The target is an acyl carrier protein from Aurantimonadaceae, and the binder is a nanobody, numbered sequentially along its chain.

Target sequence: MLTSAVDAASAEARAVVGPKVRAAIADILGVAKFEVTDGASLTNDLGADSLDLVEIAIELEGQFDVVLDDETVERAASVKDFVDAVMTCLARRAS

Starting nanobody: DVQLQASGGGSVQAGGSLRLSCVASQNTSNLNYMGWYRQVPGSQRERVALIYRGRPYVAGSVEGRFTISRDNAKNSIYLQMNNLKPEDSAVYYCRARFSSWYWGQGTQVTVSS

Modelled complex:
């Protein structure tokens, strides 16, 4: 339940950010868009290596004009981890 | 705008070494991303090595053989390639992100067995 303007704005922003993050990941990894679900493992399901993860981070930083945390770049396990990281950066910028 | 000038390619016997250079027309000390890619005709461009926020990363296929580095005083990045193998033959491109992505022109590396 979204009970505040902040919660509603965050849900709306995620609805925009999520698809853009998933599209960027699909393009960079060369996989079909339907394979790139939030729960997909970047390495196990989508075949990403460490260079791929860094390339994804750099693309998202450019697309959203943010700087992702080092932990995200080094330890992202799932597609959702990148979506969450972008959302966190956007929320901090708005503060 | 930014220009990246790649050089240092050439022909070498297997087991040999080459050092690629990429000189930027702008200061590189504040870049978050710079790296090297390679491409064999008819194939996708392959990531080889990159520096991201000052940390080097290399592809598994070249780990222990290739080293990426930079010299900010010369606005340059380097790829030291040791113990070269015929499968390392490709056109090598440098890439960097200033305000936008920029690619250098390719430099050919040919490794004969």
């Amino acid at each position: 339940m979204l009970t505040s303007a902040v919660d509603a704005a965050s849900a709306e922003a995620r609805a925009v950010v999520g698809p853009k993050v998933r599209a960027a990941i699909a393009d960079i990894l060369g996989v079909a868009k339907f394979e790139v679900t939030d729960g997909a493992s970047l390495t196990n399901d989508l075949g990403a290596d460490s260079l791929d993860l860094v390339e994804i981070a750099i693309e998202l930083e450019g697309q959203f004009d943010v700087v992702l945390d080092d932990e995200t770049v080094e330890r992202a396990a799932s597609v959702k981890d990148f979506v969450d990281a972008v959302m966190t950066c956007l929320a901090r910028r708005a503060s | 705008d930014v220009q990246l000038q790649a050089s240092g390619g050439g022909s070498v016997q297997a087991g040999g070494s080459l050092r690629l250079s990429c000189v930027a027309s702008q200061n590189t000390s504040n870049l978050n991303y710079m790296g090297w890619y390679r491409q064999v005709p008819g194939s996708q461009r392959e990531r080889v090595a990159l520096i991201y926020r000052g940390r080097p990363y290399v592809a598994g296929s070249v780990e222990g053989r290739f080293t990426i580095s930079r010299d900010n005083a010369k606005n340059s990045i380097y790829l030291q390639m040791n113990n070269l193998k015929p499968e390392d033959s490709a056109v090598y491109y440098c890439r960097a992100r200033f305000s936008s992505w920029y690619w250098g022109q390719g430099t050919q590396v040919t490794v004969s067995s």

The site is a largely helical surface where the target's hydrophobic Leu51, Val54 and Ile58 lie among acidic Asp52, Glu55, Glu61, Asp70 and Glu74. All structures and effects on binding are computed, and none has been tested experimentally. Each mutant is compared with the parent sequence, the best design up to that point. Substitutions always refer to the nanobody.

## Mutant 1

Leu50Met + Arg55Asn is predicted to be roughly affinity-neutral. In CDR2, Met50 keeps leucine's packing against target Leu51 and Val54 and also reaches Ile58. Asn55 only grazes target Asp70 and Glu74, with which arginine formed salt bridges. Added packing may offset lost charge pairing, but neither substitution is retained.

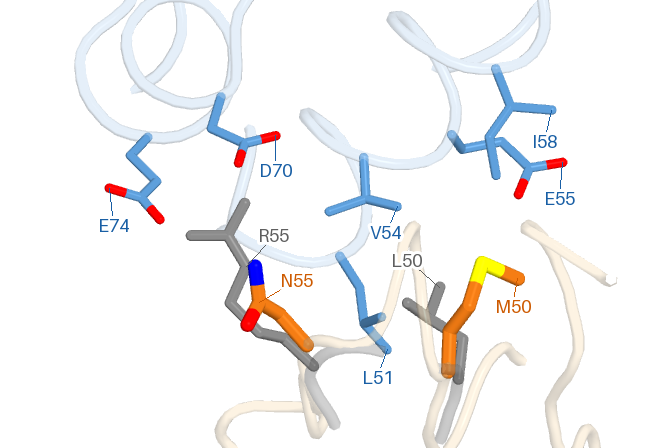
Leu50Met + Arg55Asn near target Leu51, Val54, Ile58, Asp70 and Glu74, with old side chains gray, new ones orange and target residues blue. Here and below, any dashes link polar atoms that lie close in one sampled model; only those that persist from model to model count as bonds in the text.

## Mutant 2

Leu50Phe + Val58Ala is a predicted downgrade to binding, and the parent stands. Leu50 rested on target Leu51 and Val54, while CDR2's Val58 only brushed Leu51. The mutant has no reliable pose; a rigid ring may fit poorly at position 50, although the two effects cannot be separated here.

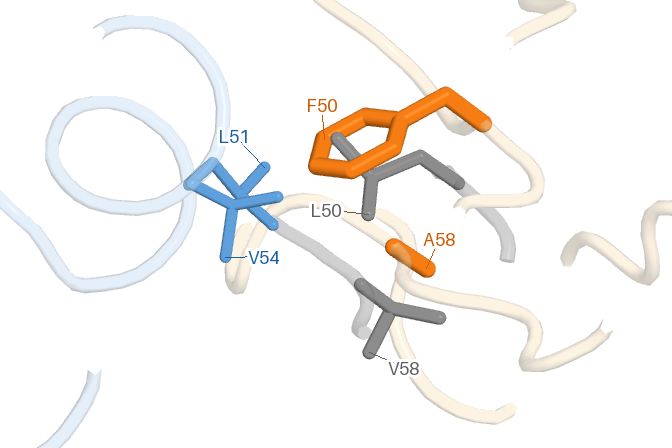
Leu50Phe + Val58Ala beside target Leu51 and Val54.

## Mutant 3

Tyr52Arg + Ser100Arg has a tighter modelled grip and becomes the parent sequence. CDR2's Tyr52 packed on target Val54, Ile58 and Val73 and hydrogen-bonded to Glu61. Arg52 gives up Val73 but forms salt bridges with Glu61 and Asp70. It also takes over a hydrogen bond to the target's Leu68 backbone from binder Arg53, which now packs on target Val67.

Arginine plausibly suits this spot because its aliphatic stem covers hydrophobic residues while its charged tip reaches acids. Position 100 in CDR3 makes no steady contact before or after, though a contribution cannot be excluded.

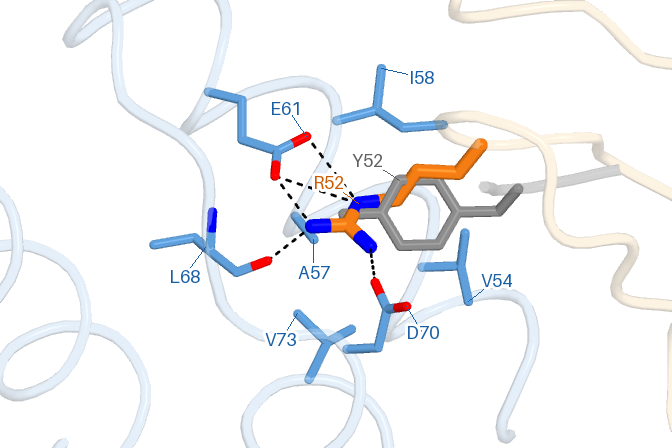
Tyr52Arg among target Val54, Ile58, Glu61, Leu68, Asp70 and Val73.

## Mutant 4

Tyr33Leu + Leu50Lys + Tyr57Arg is predicted to be strongly affinity-reducing and is discarded. In the parent, CDR1's Tyr33 packs on target Ile58 and hydrogen-bonds to Glu61, while CDR2's Tyr57 contacts target Val54 and Glu74. No dependable pose emerges. Leu33 cannot supply that hydrogen bond, and Lys50 would bring charge against the target's hydrophobic Leu51 and Val54.

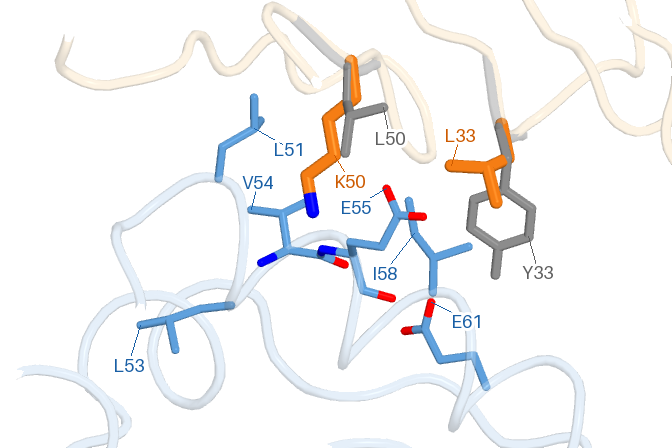
Leu50Lys and Tyr33Leu, laid onto the parent's pose, near target Leu51, Val54, Ile58 and Glu61.

## Mutant 5

Tyr33Leu + Leu50Phe amounts to a large predicted downgrade, leaving the parent in place. Its pose is uncertain. The pair removes the hydroxyl that bonded to target Glu61 and enlarges the side chain facing Leu51, Val54 and Glu55, either of which could unsettle the interface.

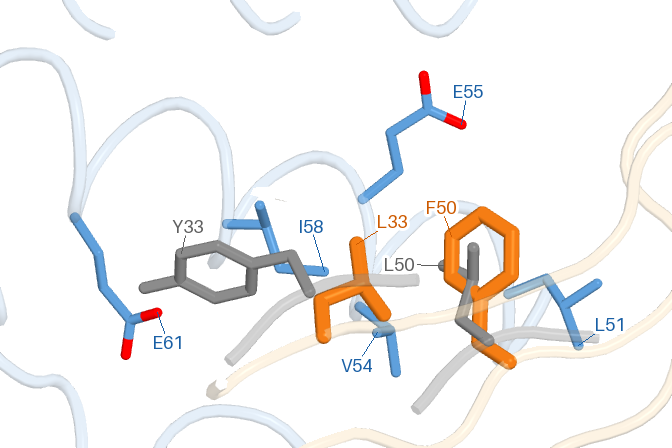
Leu50Phe + Tyr33Leu near target Leu51, Val54, Glu55, Ile58 and Glu61.

## Mutant 6

With Arg52Ala + Val58Ile, the computed grip is much looser, and neither substitution is kept. The mutant cannot be placed with confidence. Alanine lacks the reach and charge that linked Arg52 to target Glu61, Asp70 and the Leu68 backbone. This seems the likelier cause, since Val58 merely skimmed target Ser50 and Leu51.

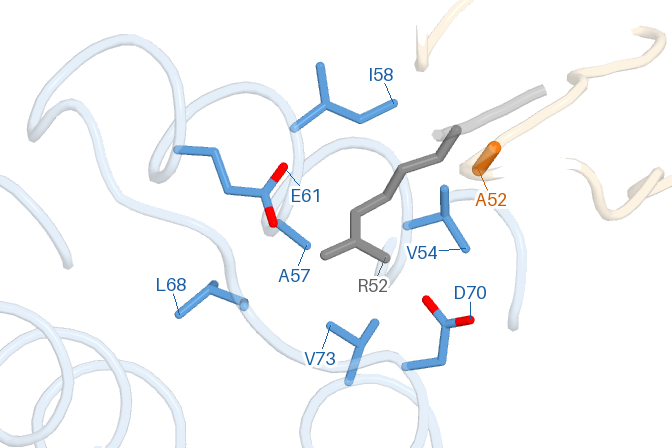
Arg52Ala near target Val54, Ile58, Glu61, Leu68 and Asp70.

## Mutant 7

Arg52Ile + Arg95Ala is predicted to reduce affinity sharply and is set aside. Isoleucine cannot reproduce Arg52's polar contacts, and Ala95 in CDR3 forfeits a salt bridge to target Glu55. Without a credible pose, the loss cannot be apportioned between them.

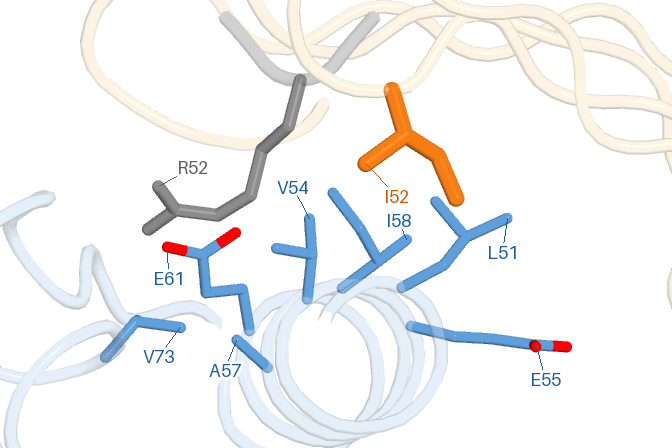
Arg52Ile near target Val54, Glu55, Ile58 and Glu61.

## Mutant 8

Arg52Tyr + Val58Tyr represents a major downgrade in predicted binding, so the parent stays. Restoring tyrosine removes the charge that paired with target Glu61 and Asp70. Because Tyr52 was compatible with a defined pose in the starting design, the absence of one here may also reflect the bulk of Tyr58, replacing a valine at the interface's edge.

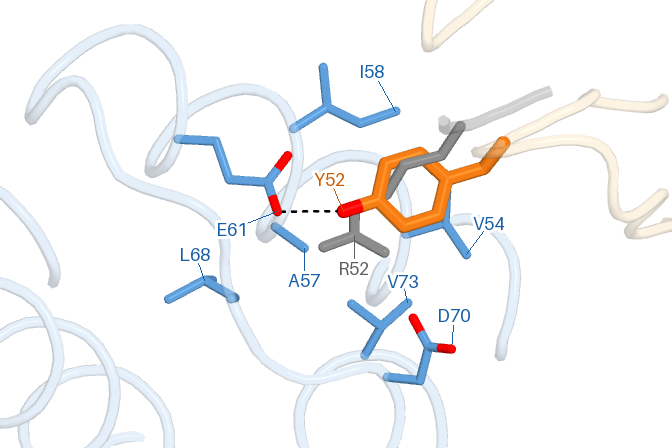
Arg52Tyr near target Val54, Ile58, Glu61, Asp70 and Val73.

## Mutant 9

Tyr33Pro + Arg53Pro + Tyr57Trp is expected to hold the target far more loosely and is dropped. Its placement is unresolved. The prolines remove side chains that engaged target Ile58, Glu61 and Val67, and may distort CDR1 and CDR2. Trp57 lacks the hydroxyl with which tyrosine could bond to target Glu74.

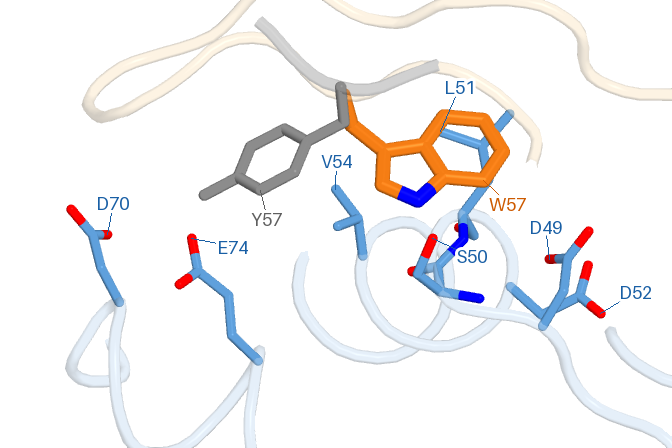
Tyr57Trp, laid onto the parent's pose, near target Val54, Asp70 and Glu74.

## Mutant 10

Pro56Ser + Arg95Ser + Arg97Tyr is predicted to be affinity-enhancing and becomes the parent sequence. In CDR3, Arg97 had no steady contact, whereas Tyr97 packs against target Ile58 and Gly62. Ser95 gives up the salt bridge to target Glu55, and CDR2's position 56 remains without a lasting partner. A flat ring lying over glycine's exposed patch of helix could explain the gain, though no mutant isolates it. The Arg95 bridge appears dispensable in this combination.

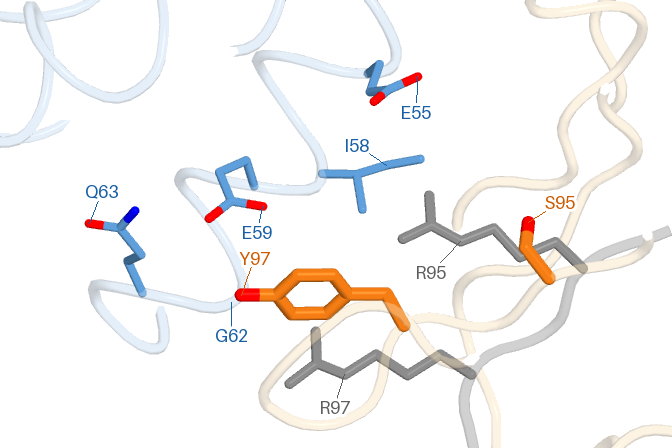
Arg97Tyr and Arg95Ser near target Glu55, Ile58, Glu59 and Gly62.

## Mutant 11

Tyr33Trp + Leu50Tyr + Arg55His is a steep predicted downgrade and is not adopted. No trustworthy pose is found. Larger rings may crowd the places where Tyr33 met target Ile58 and Glu61 and Leu50 met Leu51, Val54 and Glu55. Histidine, shorter and mostly neutral, is unlikely to preserve Arg55's bridges to target Asp70 and Glu74.

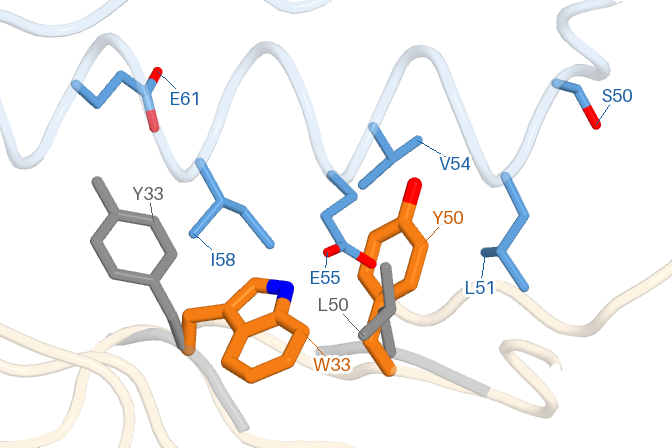
Leu50Tyr and Tyr33Trp, laid onto the parent's pose, near target Leu51, Val54, Ile58 and Glu61.

## Mutant 12

For Tyr33His + Leu50Ser + Ile51Val, the modelled grip is far weaker, and the parent is retained. The binding geometry is uncertain. Serine would leave target Leu51 and Val54 poorly covered, and histidine may fall short of Glu61. Binder Ile51, in CDR2, had no steady target contact to lose.

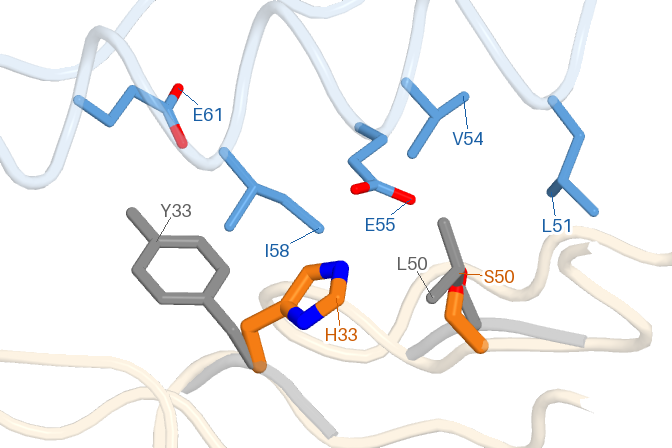
Tyr33His and Leu50Ser, laid onto the parent's pose, near target Leu51, Val54, Ile58 and Glu61.

## Mutant 13

Tyr33Phe + Arg53Leu + Tyr57His is computed to be strongly affinity-reducing and is rejected. It has no dependable pose. Phe33 lacks the hydroxyl for target Glu61, Leu53 cannot pair with Glu61 or Asp70, and His57 offers Val54 a smaller, more polar ring. Weakening several polar links together may be the cause.

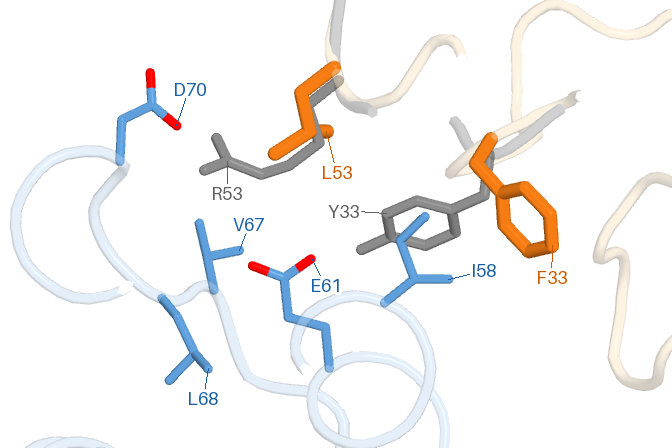
Arg53Leu and Tyr33Phe, laid onto the parent's pose, near target Ile58, Glu61, Val67 and Asp70.

## Mutant 14

Val58Ala + Phe98Val is a predicted upgrade to binding and becomes the parent sequence. Position 58 still only grazes target Leu51, and CDR3's position 98 has no steady contact in either form, so the contacts do not explain the gain. Alanine's tolerance here points toward Leu50Phe as the liability in mutant 2, although the backgrounds differ.

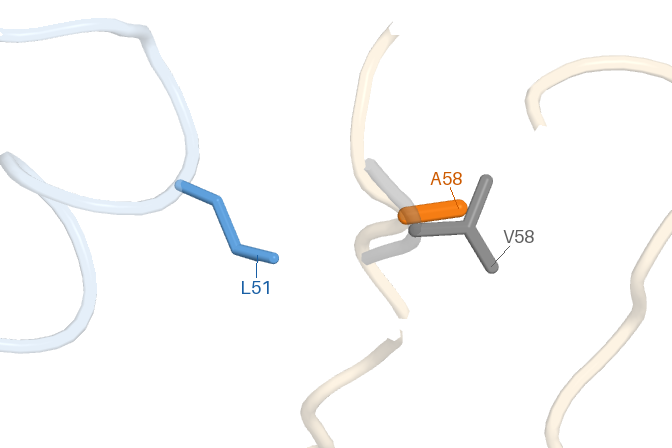
Val58Ala beside target Leu51.

## Mutant 15

Leu50Thr + Tyr57Ser is predicted to grip much less tightly and is not carried forward. Both original side chains packed on target Val54, with Leu50 also covering Leu51 and Glu55. No reliable pose remains, perhaps because small polar replacements leave this surface uncovered.

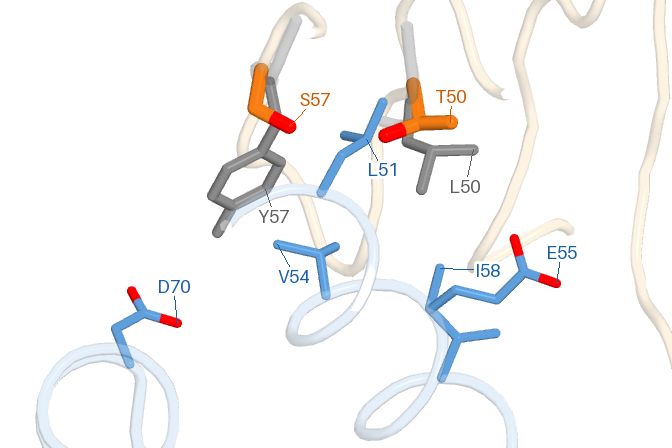
Leu50Thr + Tyr57Ser, laid onto the parent's pose, near target Leu51, Val54 and Glu55.

## Mutant 16

Tyr33Ile + Arg53Leu greatly reduces predicted affinity, and the parent stands. Ile33 still packs on target Ile58 but loses Glu61. Leu53 trades the Glu61 salt bridge and Val67 packing for contact with target Asp70. Binder Leu50 also leaves target Val54 and Glu55, and Arg52 leaves Ala57. New hydrogen bonds, from binder Tyr57 to target Glu74 and the binder's Gly60 backbone to target Asp49, apparently fail to compensate.

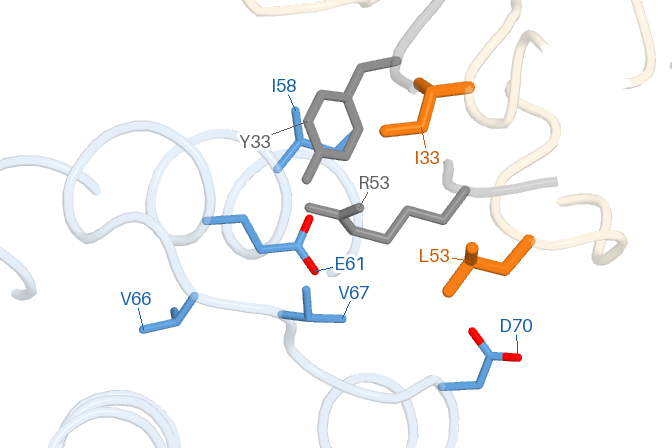
Arg53Leu + Tyr33Ile near target Ile58, Glu61, Val67 and Asp70.

## Mutant 17

Arg52Tyr + Arg55Lys is a large modelled downgrade and is discarded. Tyr52 packs on target Val54, Ile58 and Val73 and hydrogen-bonds to Glu61, but loses the salt bridges, Ala57 and the Leu68 backbone. Lys55 pairs with target Glu74 alone, so neither position now bridges to Asp70. Packing on target Glu55, Val67 and Glu59 also recedes. Arginine's broad charged tip may span neighboring acids better than either replacement.

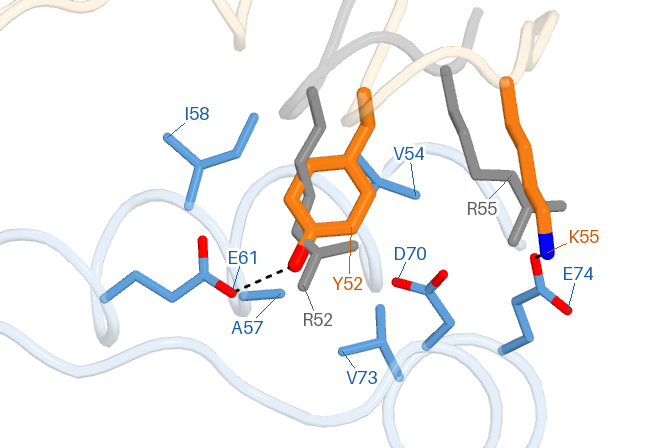
Arg52Tyr + Arg55Lys near target Val54, Ile58, Glu61, Asp70 and Glu74.

## The resulting design

Mutant 14 is the best overall, with a confidently modelled interface and far better predicted binding than the start. It carries Tyr52Arg + Pro56Ser + Val58Ala + Arg95Ser + Arg97Tyr + Phe98Val + Ser100Arg.

Final sequence: DVQLQASGGGSVQAGGSLRLSCVASQNTSNLNYMGWYRQVPGSQRERVALIRRGRSYAAGSVEGRFTISRDNAKNSIYLQMNNLKPEDSAVYYCSAYVSRWYWGQGTQVTVSS

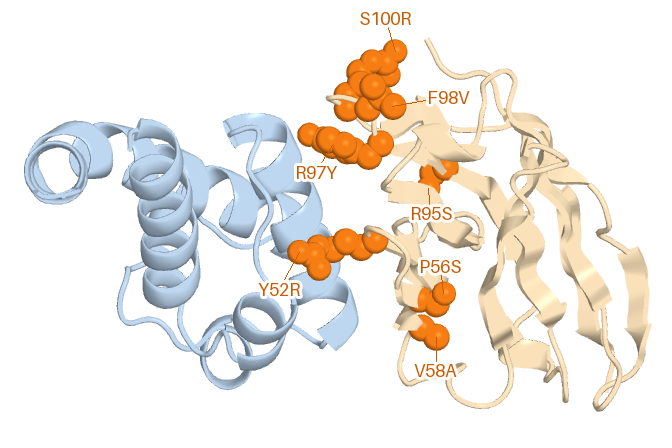
The final complex, with the target pale blue, the binder pale orange and side chains that differ from the start as orange spheres.

The predictions favor hydrophobic cover over the target's Leu51, Val54 and Ile58, supplied by binder Leu50, Tyr57, Tyr97 and Trp101. Position 50 seems to need a medium-sized nonpolar side chain, leucine or possibly methionine. Around this patch, the target's acids favor cations and hydrogen-bond donors: binder Arg52 for Glu61 and Asp70, Arg53 and Tyr33 for Glu61, and Arg55 for Asp70 and Glu74. Framework Arg47 and Tyr37, never varied, engage target Glu55, with Arg47 also pairing with Asp52.

Although every substitution was tested in combination, the predictions argue against replacing Tyr33, Arg52 or Arg53, against aromatic, charged or small polar residues at position 50, and against added bulk at position 58.